The target is the cell division protein ZapA, from Gammaproteobacteria.

Target sequence: MADAETVPVTVHILDREYRIACREDEKESLVASARYLSDRMREIRDSGNIVGMDRVAVIAALNITNELLLEREEHSRERSDTRERIARLTERIDEALEAEEAGGDKREQPPSPSSS

Starting antibody Fv, with heavy (H:) and light (L:) chains each numbered sequentially: VH: QVQLVQSGAEVKKPGSSVKVSCKASGGSSLMYIISWVRQAPGQGLEWMGWIVVSDGKTNYAQKFQGRVIITADESSNTAYMELNSLKSEDTAVYYCAKAEIIYHLRSPEPELDGNFIWGQGTMVTVSS VL: DIVLTQTPLSLPVSLGDQASISCRSSQSLLNSHGNNTLHWYLQKPGQSPKLLIYKASNRASGVPDRFSGSGSGTDFTLKISRVEAEDLGVYFCSQSSYNTPFTFGAGTKLELK

Here is the predicted structure of the unmutated complex.
Amino acid sequence: MADAETVPVTVHILDREYRIACREDEKESLVASARYLSDRMREIRDSGNIVGMDRVAVIAALNITNELLLEREEHSRERSDTRERIARLTERIDEALEAEEAGGDKREQPPSPSSS
Amino acid sequence: QVQLVQSGAEVKKPGSSVKVSCKASGGSSLMYIISWVRQAPGQGLEWMGWIVVSDGKTNYAQKFQGRVIITADESSNTAYMELNSLKSEDTAVYYCAKAEIIYHLRSPEPELDGNFIWGQGTMVTVSS
Amino acid sequence: DIVLTQTPLSLPVSLGDQASISCRSSQSLLNSHGNNTLHWYLQKPGQSPKLLIYKASNRASGVPDRFSGSGSGTDFTLKISRVEAEDLGVYFCSQSSYNTPFTFGAGTKLELK
Repeated sequence: MADAETVPVTVHILDREYRIACREDEKESLVASARYLSDRMREIRDSGNIVGMDRVAVIAALNITNELLLEREEHSRERSDTRERIARLTERIDEALEAEEAGGDKREQPPSPSSS
Repeated sequence: QVQLVQSGAEVKKPGSSVKVSCKASGGSSLMYIISWVRQAPGQGLEWMGWIVVSDGKTNYAQKFQGRVIITADESSNTAYMELNSLKSEDTAVYYCAKAEIIYHLRSPEPELDGNFIWGQGTMVTVSS
Repeated sequence: DIVLTQTPLSLPVSLGDQASISCRSSQSLLNSHGNNTLHWYLQKPGQSPKLLIYKASNRASGVPDRFSGSGSGTDFTLKISRVEAEDLGVYFCSQSSYNTPFTFGAGTKLELK
């Protein structure tokens, strides 16, 4: 009889209720997810020509999956950009240190600044 | 309050069929099963099968496979149990019972809430 | 099929006694979600079974505190702390695993000495 295993949560998706067991700390996320899904399904059904709960659900799942995959791609690009910025800062620091050792020749052009 | 109301008692001849109805009233839009269980006079309880009312998925006891047909009409919240090729041994009270389905986040296997609500029973008498 | 074996089959008591009924399953009733799919019913003559305990230890709505269920896996117990006249009848254990046939114990008749 351990606490916090799972608790049933009633969620509404369109006109139907579902009892979903989840951990206590997942409850808010589950309710938010059900609301998001239901809103997407309602938008799809409100297009006026989609009949059948199964078809509306498949289209909603495809849209949510596409959003997820785009978010994952954006996240991967952001990590790559961050690594490039760190490398450029490291290079500028190294160049400044070398110029200071060599007496700081002011006529030489420093490396290009980072891009925007 | 959910209530299950079953159709009335029936007297049948051997070889015929019976169809018992079970209407759930006062219920919510939760996903649920209707299970069918019978009890011969002086005997224990015997499970026959269940149906998920919303999608028609069934599960039958092997003893009744091929003789029982369980159906449902979601719009009326009514399940039906039809038993064919009746014999005197089929004389029993037939019960329906409702349990809600619980789904689990991140696990595909559903389970029943176990909080069964029973109908009043339908006596079916098979006599020659 | 999962076999449920109840003991005793007959339990004579005096009013006010404690009663204890055992149900043993041929297979574990602990499902993949950590729930025991074992339930207890009381049936009085001419009536539908009345749910007392579901999932081994949860009292159904309106069931008095004197009823309690315990156990896990294959061994389960129903206890009545002080038997009252309204408690007389036949007690059944039952299992309702989603993917297997439902089964019932043979029953235990709780009756006055």

All structures and effects on binding described here were computed, and none was measured.

The first step combined H:S29K with H:L105W and was predicted to improve binding. In CDR-H3, leucine 105 had formed a backbone hydrogen bond with target A21 and packed against C22 and E26. Tryptophan kept these contacts and also reached the target's helical S29 and L30, plausibly burying more surface. In CDR-H1, position 29 traded packing on target R16 for a backbone hydrogen bond with E17, while H:L30 lost touch with Y18. Neither change could be credited alone, and both entered the reference, the best design so far.

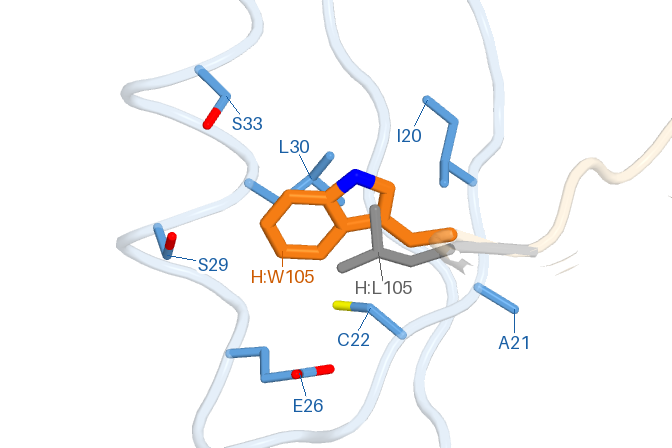
H:L105W beside target A21, C22, E26, S29 and L30, with the old side chain gray, the new one orange and target residues blue. Here and below, any dashes link polar atoms that lie close in one sampled model; the text goes by what most predictions agree on, which may be fewer bonds.

Next came H:I102M with H:Y103K, a pair predicted to impair binding severely. H:I102 had rested on target R19, while H:Y103 had packed on Y18 and made backbone hydrogen bonds with R19 and A21, as neighbouring strands do in a sheet. The variant could not be placed reliably on the target, so its contacts were unknown. Losing the aromatic ring was one possible cause.

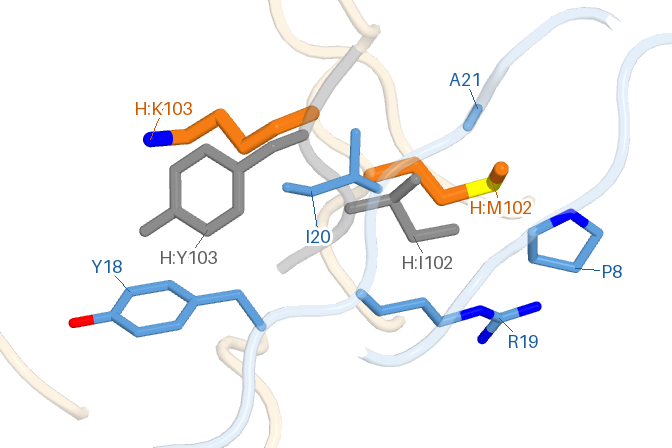
H:I102M and H:Y103K with target Y18, R19, I20 and A21.

With H:H104M alone, the antibody was predicted to bind far worse. The histidine had lain against target A21, between two binder residues that hydrogen-bonded to the target's backbone. No dependable model of the complex emerged. A flexible methionine may have supported this stretch of loop less well than a compact ring.

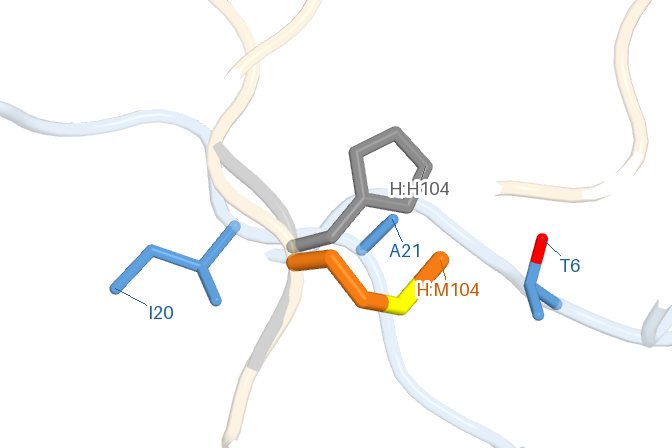
H:H104M near target T6, I20 and A21.

H:I102N was predicted to impair binding. Isoleucine had packed on target R19, and asparagine hydrogen-bonded to it instead. Elsewhere, H:L30 regained Y18 and H:D113 regained a salt bridge to R19, but H:W105 lost contact with target S29. Arginine has a hydrocarbon stem beneath its charged tip, and nonpolar packing there seemed worth more than the added hydrogen bond.

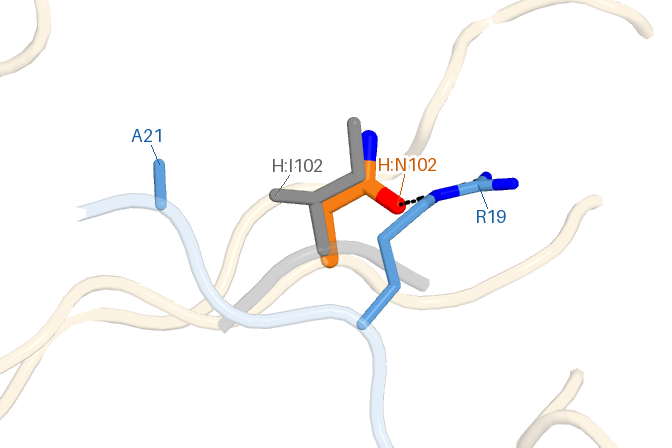
H:I102N with target R19 and A21.

The fifth step, H:E100Y with H:Y103N, gave a design predicted to bind much worse. It removed both the carboxylate that had paired with target R19 and the ring that had packed on Y18. The binding mode became uncertain, and either loss could have been responsible.

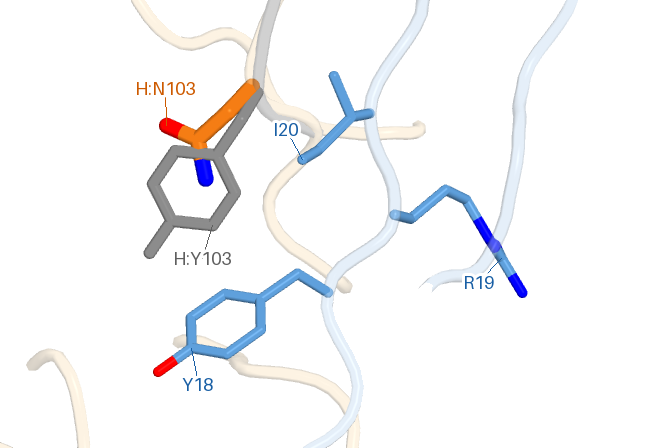
H:Y103N beside target Y18, R19 and I20.

Shortening a CDR-H1 side chain with H:L30V was predicted to improve binding. Leucine had packed on target E17, whereas valine packed on R19, and the salt bridge from H:D113 to R19 returned. The compact, branched side chain may have fitted better against the arginine's stem. This change joined H:S29K and H:L105W in the reference.

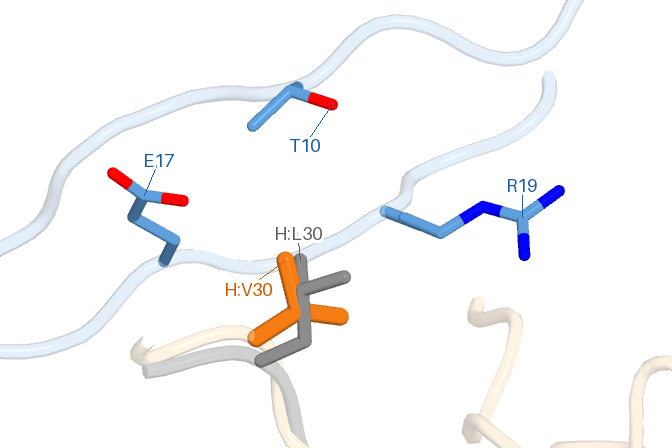
H:L30V among target T10, E17 and R19.

Together, H:M31D and H:W105L were predicted to impair binding greatly. In the reference, methionine 31 packed on target Y18 and made a backbone hydrogen bond with E17, while the tryptophan spanned C22, E26, S29 and L30. The variant had no trustworthy placement. Leucine at 105 had been compatible with a bound model at the start, which cast some suspicion on an aspartate so near the acidic E17, though the two effects were not separated.

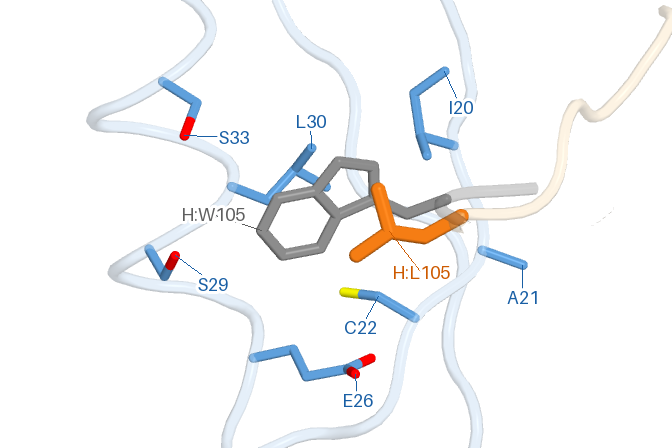
H:W105L facing target A21, C22, E26, S29 and L30.

A design carrying H:V30Y and H:S54D was predicted to bind far worse. Valine had sat against target R19, and serine 54 in CDR-H2 had packed on R16 and shared a hydrogen bond with it involving the backbone. Aspartate might seem a natural partner for that arginine, but no convincing complex was obtained. The rigid tyrosine may have crowded R19, or the aspartate may have disturbed the serine's close fit.

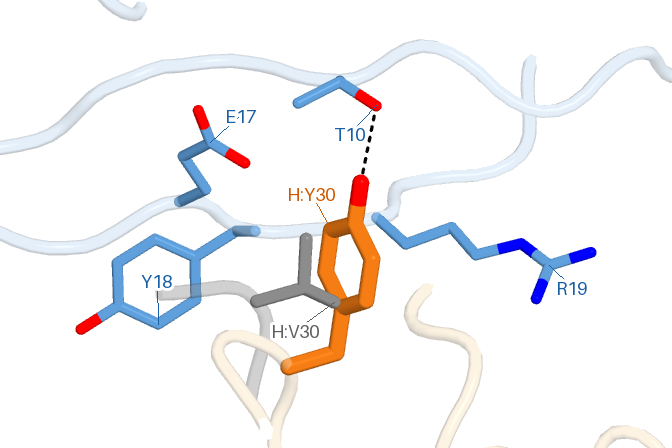
H:V30Y with target T10, E17, Y18 and R19.

In the ninth step, H:R106K and H:D113R were predicted to impair binding. Lysine preserved the salt bridge that arginine 106 had made with target E26. At 113, however, a salt bridge to R19 gave way to a positive charge close to that same arginine, and H:I102 stopped packing on it. Repulsion was the likelier explanation, although the lysine was never tested alone.

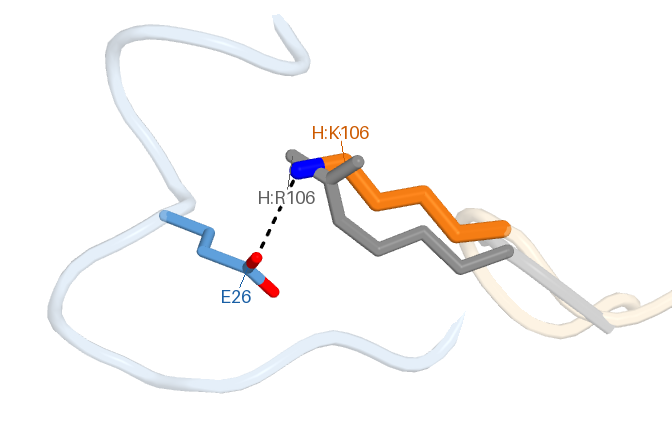
H:R106K opposite target E26.

Replacing two adjacent rings through H:Y103R and H:H104Y was predicted to impair binding heavily. The original residues had packed on target Y18 and A21, respectively, with H:Y103 also supplying backbone hydrogen bonds. The new loop could not be positioned with confidence. This echoed the earlier substitutions at both positions without showing which mattered more.

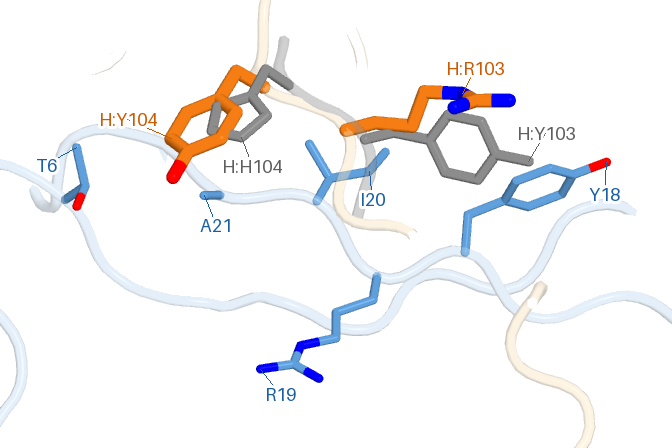
H:Y103R and H:H104Y along target Y18, R19, I20 and A21.

H:I102V was predicted to leave binding about the same. Valine packed on target R19 as isoleucine had, although the H:D113 salt bridge dropped out. Set beside the asparagine result, this suggested that a branched nonpolar side chain mattered more here than its exact length. The reference kept isoleucine.

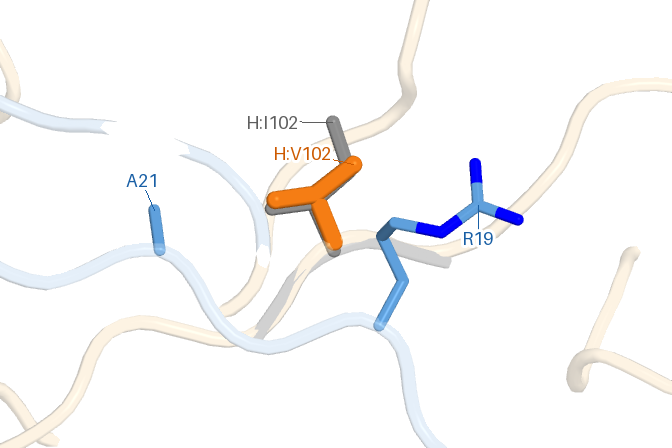
H:I102V next to target R19 and A21.

The twelfth step paired H:K29I with H:E100D, and the result was predicted to bind much worse. Lysine 29, which by then packed on target E17, became an isoleucine with no lasting contact. Aspartate 100 retained the salt bridge to R19 and also packed on it. H:M31 gained packing on E17 but lost its backbone hydrogen bond there, H:V30 left R19, and H:S54 lost its hydrogen bond to R16. Keeping the charge pair was evidently not enough, perhaps because the neighbouring loops had shifted.

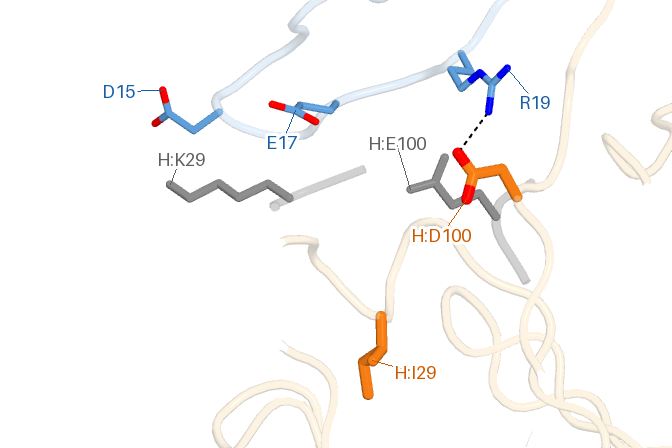
H:K29I and H:E100D with target D15, E17 and R19.

For H:S28N with H:V30R, little difference in binding was predicted. Serine 28 had only grazed target E17, and asparagine made no stable contact. Arginine 30 still packed on R19 and added a salt bridge to E17, but it brought its positive charge near R19. The hydrogen bonds from H:M31 to E17 and from H:S54 to R16 also disappeared. Gains and losses may have cancelled, and the reference stayed as it was.

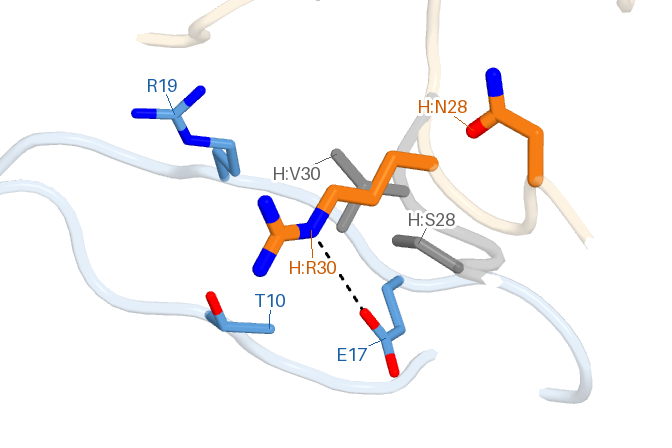
H:S28N and H:V30R near target T10, E17 and R19.

The single change H:W105F was predicted to impair binding sharply. Phenylalanine kept the backbone hydrogen bond with target A21 and touched C22, E26, S29 and L30, just as tryptophan had. Farther away, H:M31 lost its backbone bond to E17 and H:D113 its salt bridge to R19. The local contacts did not explain so large an effect, though the broader indole ring may have filled the site more completely.

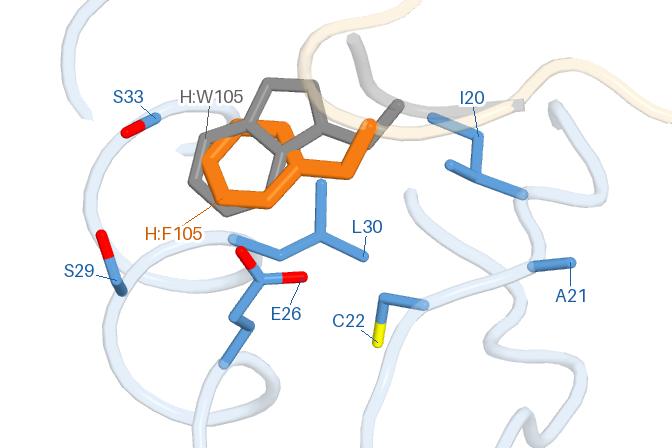
H:W105F against target A21, C22, E26, S29 and L30.

With H:Y103V, the antibody was predicted to bind far worse. The tyrosine had combined packing on target Y18 with backbone bonds to R19 and A21, and without it no reliable complex was modelled. Valine suits strands and has the same backbone groups, so this isolated change pointed to the tyrosine side chain itself. Its ring may have held the loop where those bonds could form.

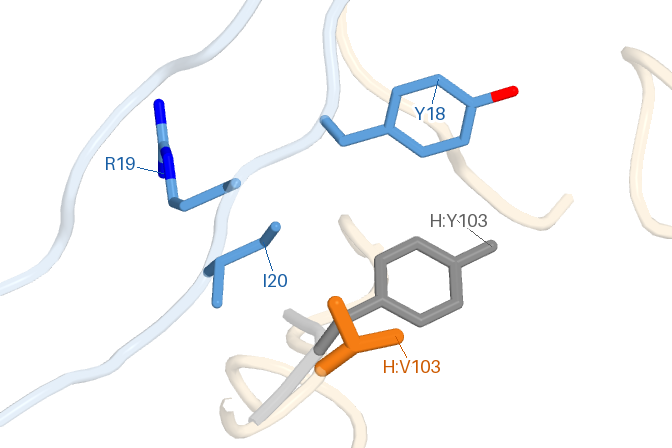
H:Y103V with target Y18, R19 and I20.

The sixteenth step, H:S28D with L:H33K, was predicted to impair binding. Where serine had brushed target E17, aspartate formed a salt bridge with R19 but also sat close to the negative charge of E17, and H:D113 lost its own bridge to R19. In CDR-L1, histidine 33 had made no persistent contact, and lysine only skimmed target A2. The new charge pair seemed merely to replace an old one while adding repulsion.

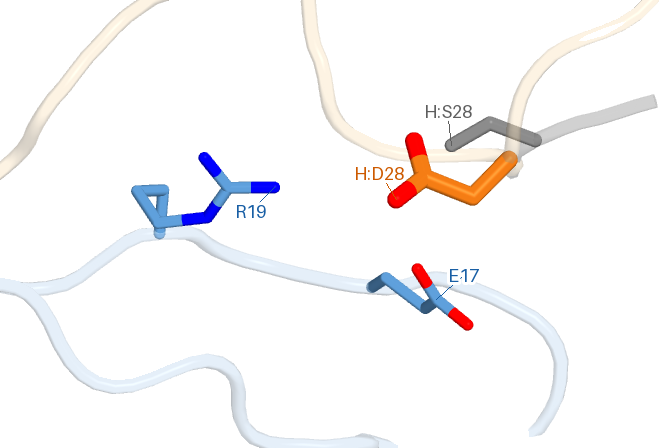
H:S28D beside target E17 and R19.

Combining H:K29R with H:M31Q was predicted to improve binding. Lysine 29 had packed on target E17, which arginine touched only lightly. Glutamine 31 kept methionine's packing on Y18 and its backbone hydrogen bond with E17, and its side chain added a hydrogen bond to the backbone of E17. An amide on a side chain of similar length plausibly secured the strand edge without sacrificing packing, although its share of the gain was not isolated. Both changes were kept.

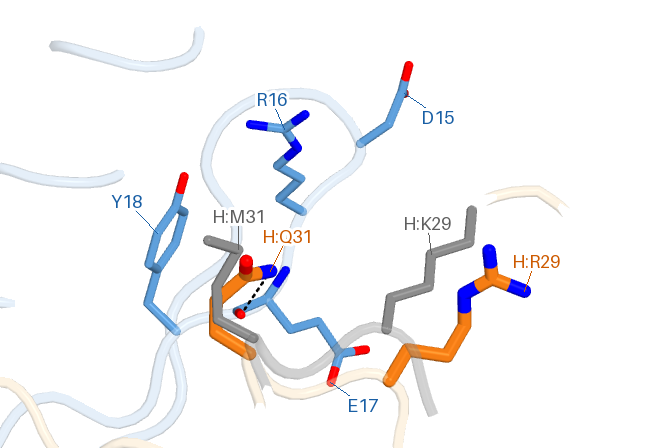
H:K29R and H:M31Q along target D15, R16, E17 and Y18.

That design was the best overall. It differed from the start by H:S29R, H:L30V, H:M31Q and H:L105W and was predicted to bind far better, with moderate confidence in the modelled interface.

Final sequence: VH: QVQLVQSGAEVKKPGSSVKVSCKASGGSRVQYIISWVRQAPGQGLEWMGWIVVSDGKTNYAQKFQGRVIITADESSNTAYMELNSLKSEDTAVYYCAKAEIIYHWRSPEPELDGNFIWGQGTMVTVSS VL: DIVLTQTPLSLPVSLGDQASISCRSSQSLLNSHGNNTLHWYLQKPGQSPKLLIYKASNRASGVPDRFSGSGSGTDFTLKISRVEAEDLGVYFCSQSSYNTPFTFGAGTKLELK

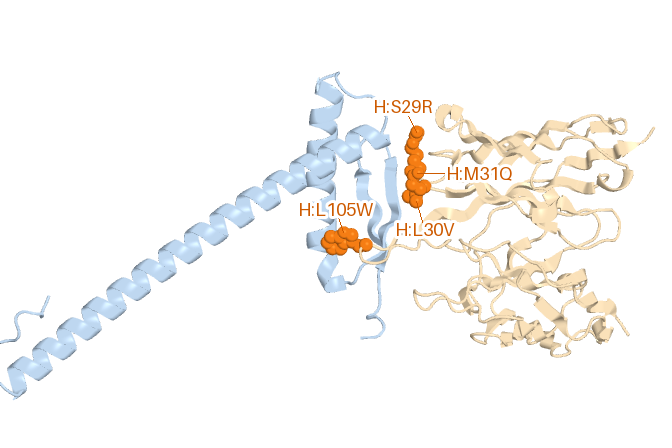
The whole final complex, with the target pale blue, the binder pale orange and side chains that differ from the start as orange spheres.

Taken together, the predictions favored a binder that used its heavy chain to pair with the target strand from R16 to C22 and to reach the adjoining helix. The core was CDR-H3: tyrosine at H:103 against target Y18 and I20, histidine at H:104 on A21, and tryptophan at H:105 across C22, E26, S29 and L30. Every variant that replaced one of these three was predicted to bind far worse, even when one aromatic ring replaced another.

Around target R19, the predictions favored branched nonpolar side chains, with valine at H:30 and isoleucine or valine at H:102, alongside the acidic H:E100 and H:D113. The best model also paired H:R106 with target E26 and placed H:E74 and H:S54 against R16, though none of these charged or polar contacts was tested alone. Near E17, the favored combination was arginine at H:29 and glutamine at H:31, whose uncharged amide could bond to the target's backbone.

The predictions argued against polar asparagine at H:102 and, less directly, against acids near target E17 or a positive charge at H:113 beside R19. Because E17 and R19 lay side by side with opposite charges, a new salt bridge to one tended to bring repulsion from the other, and close packing with backbone hydrogen bonds appeared the better choice there.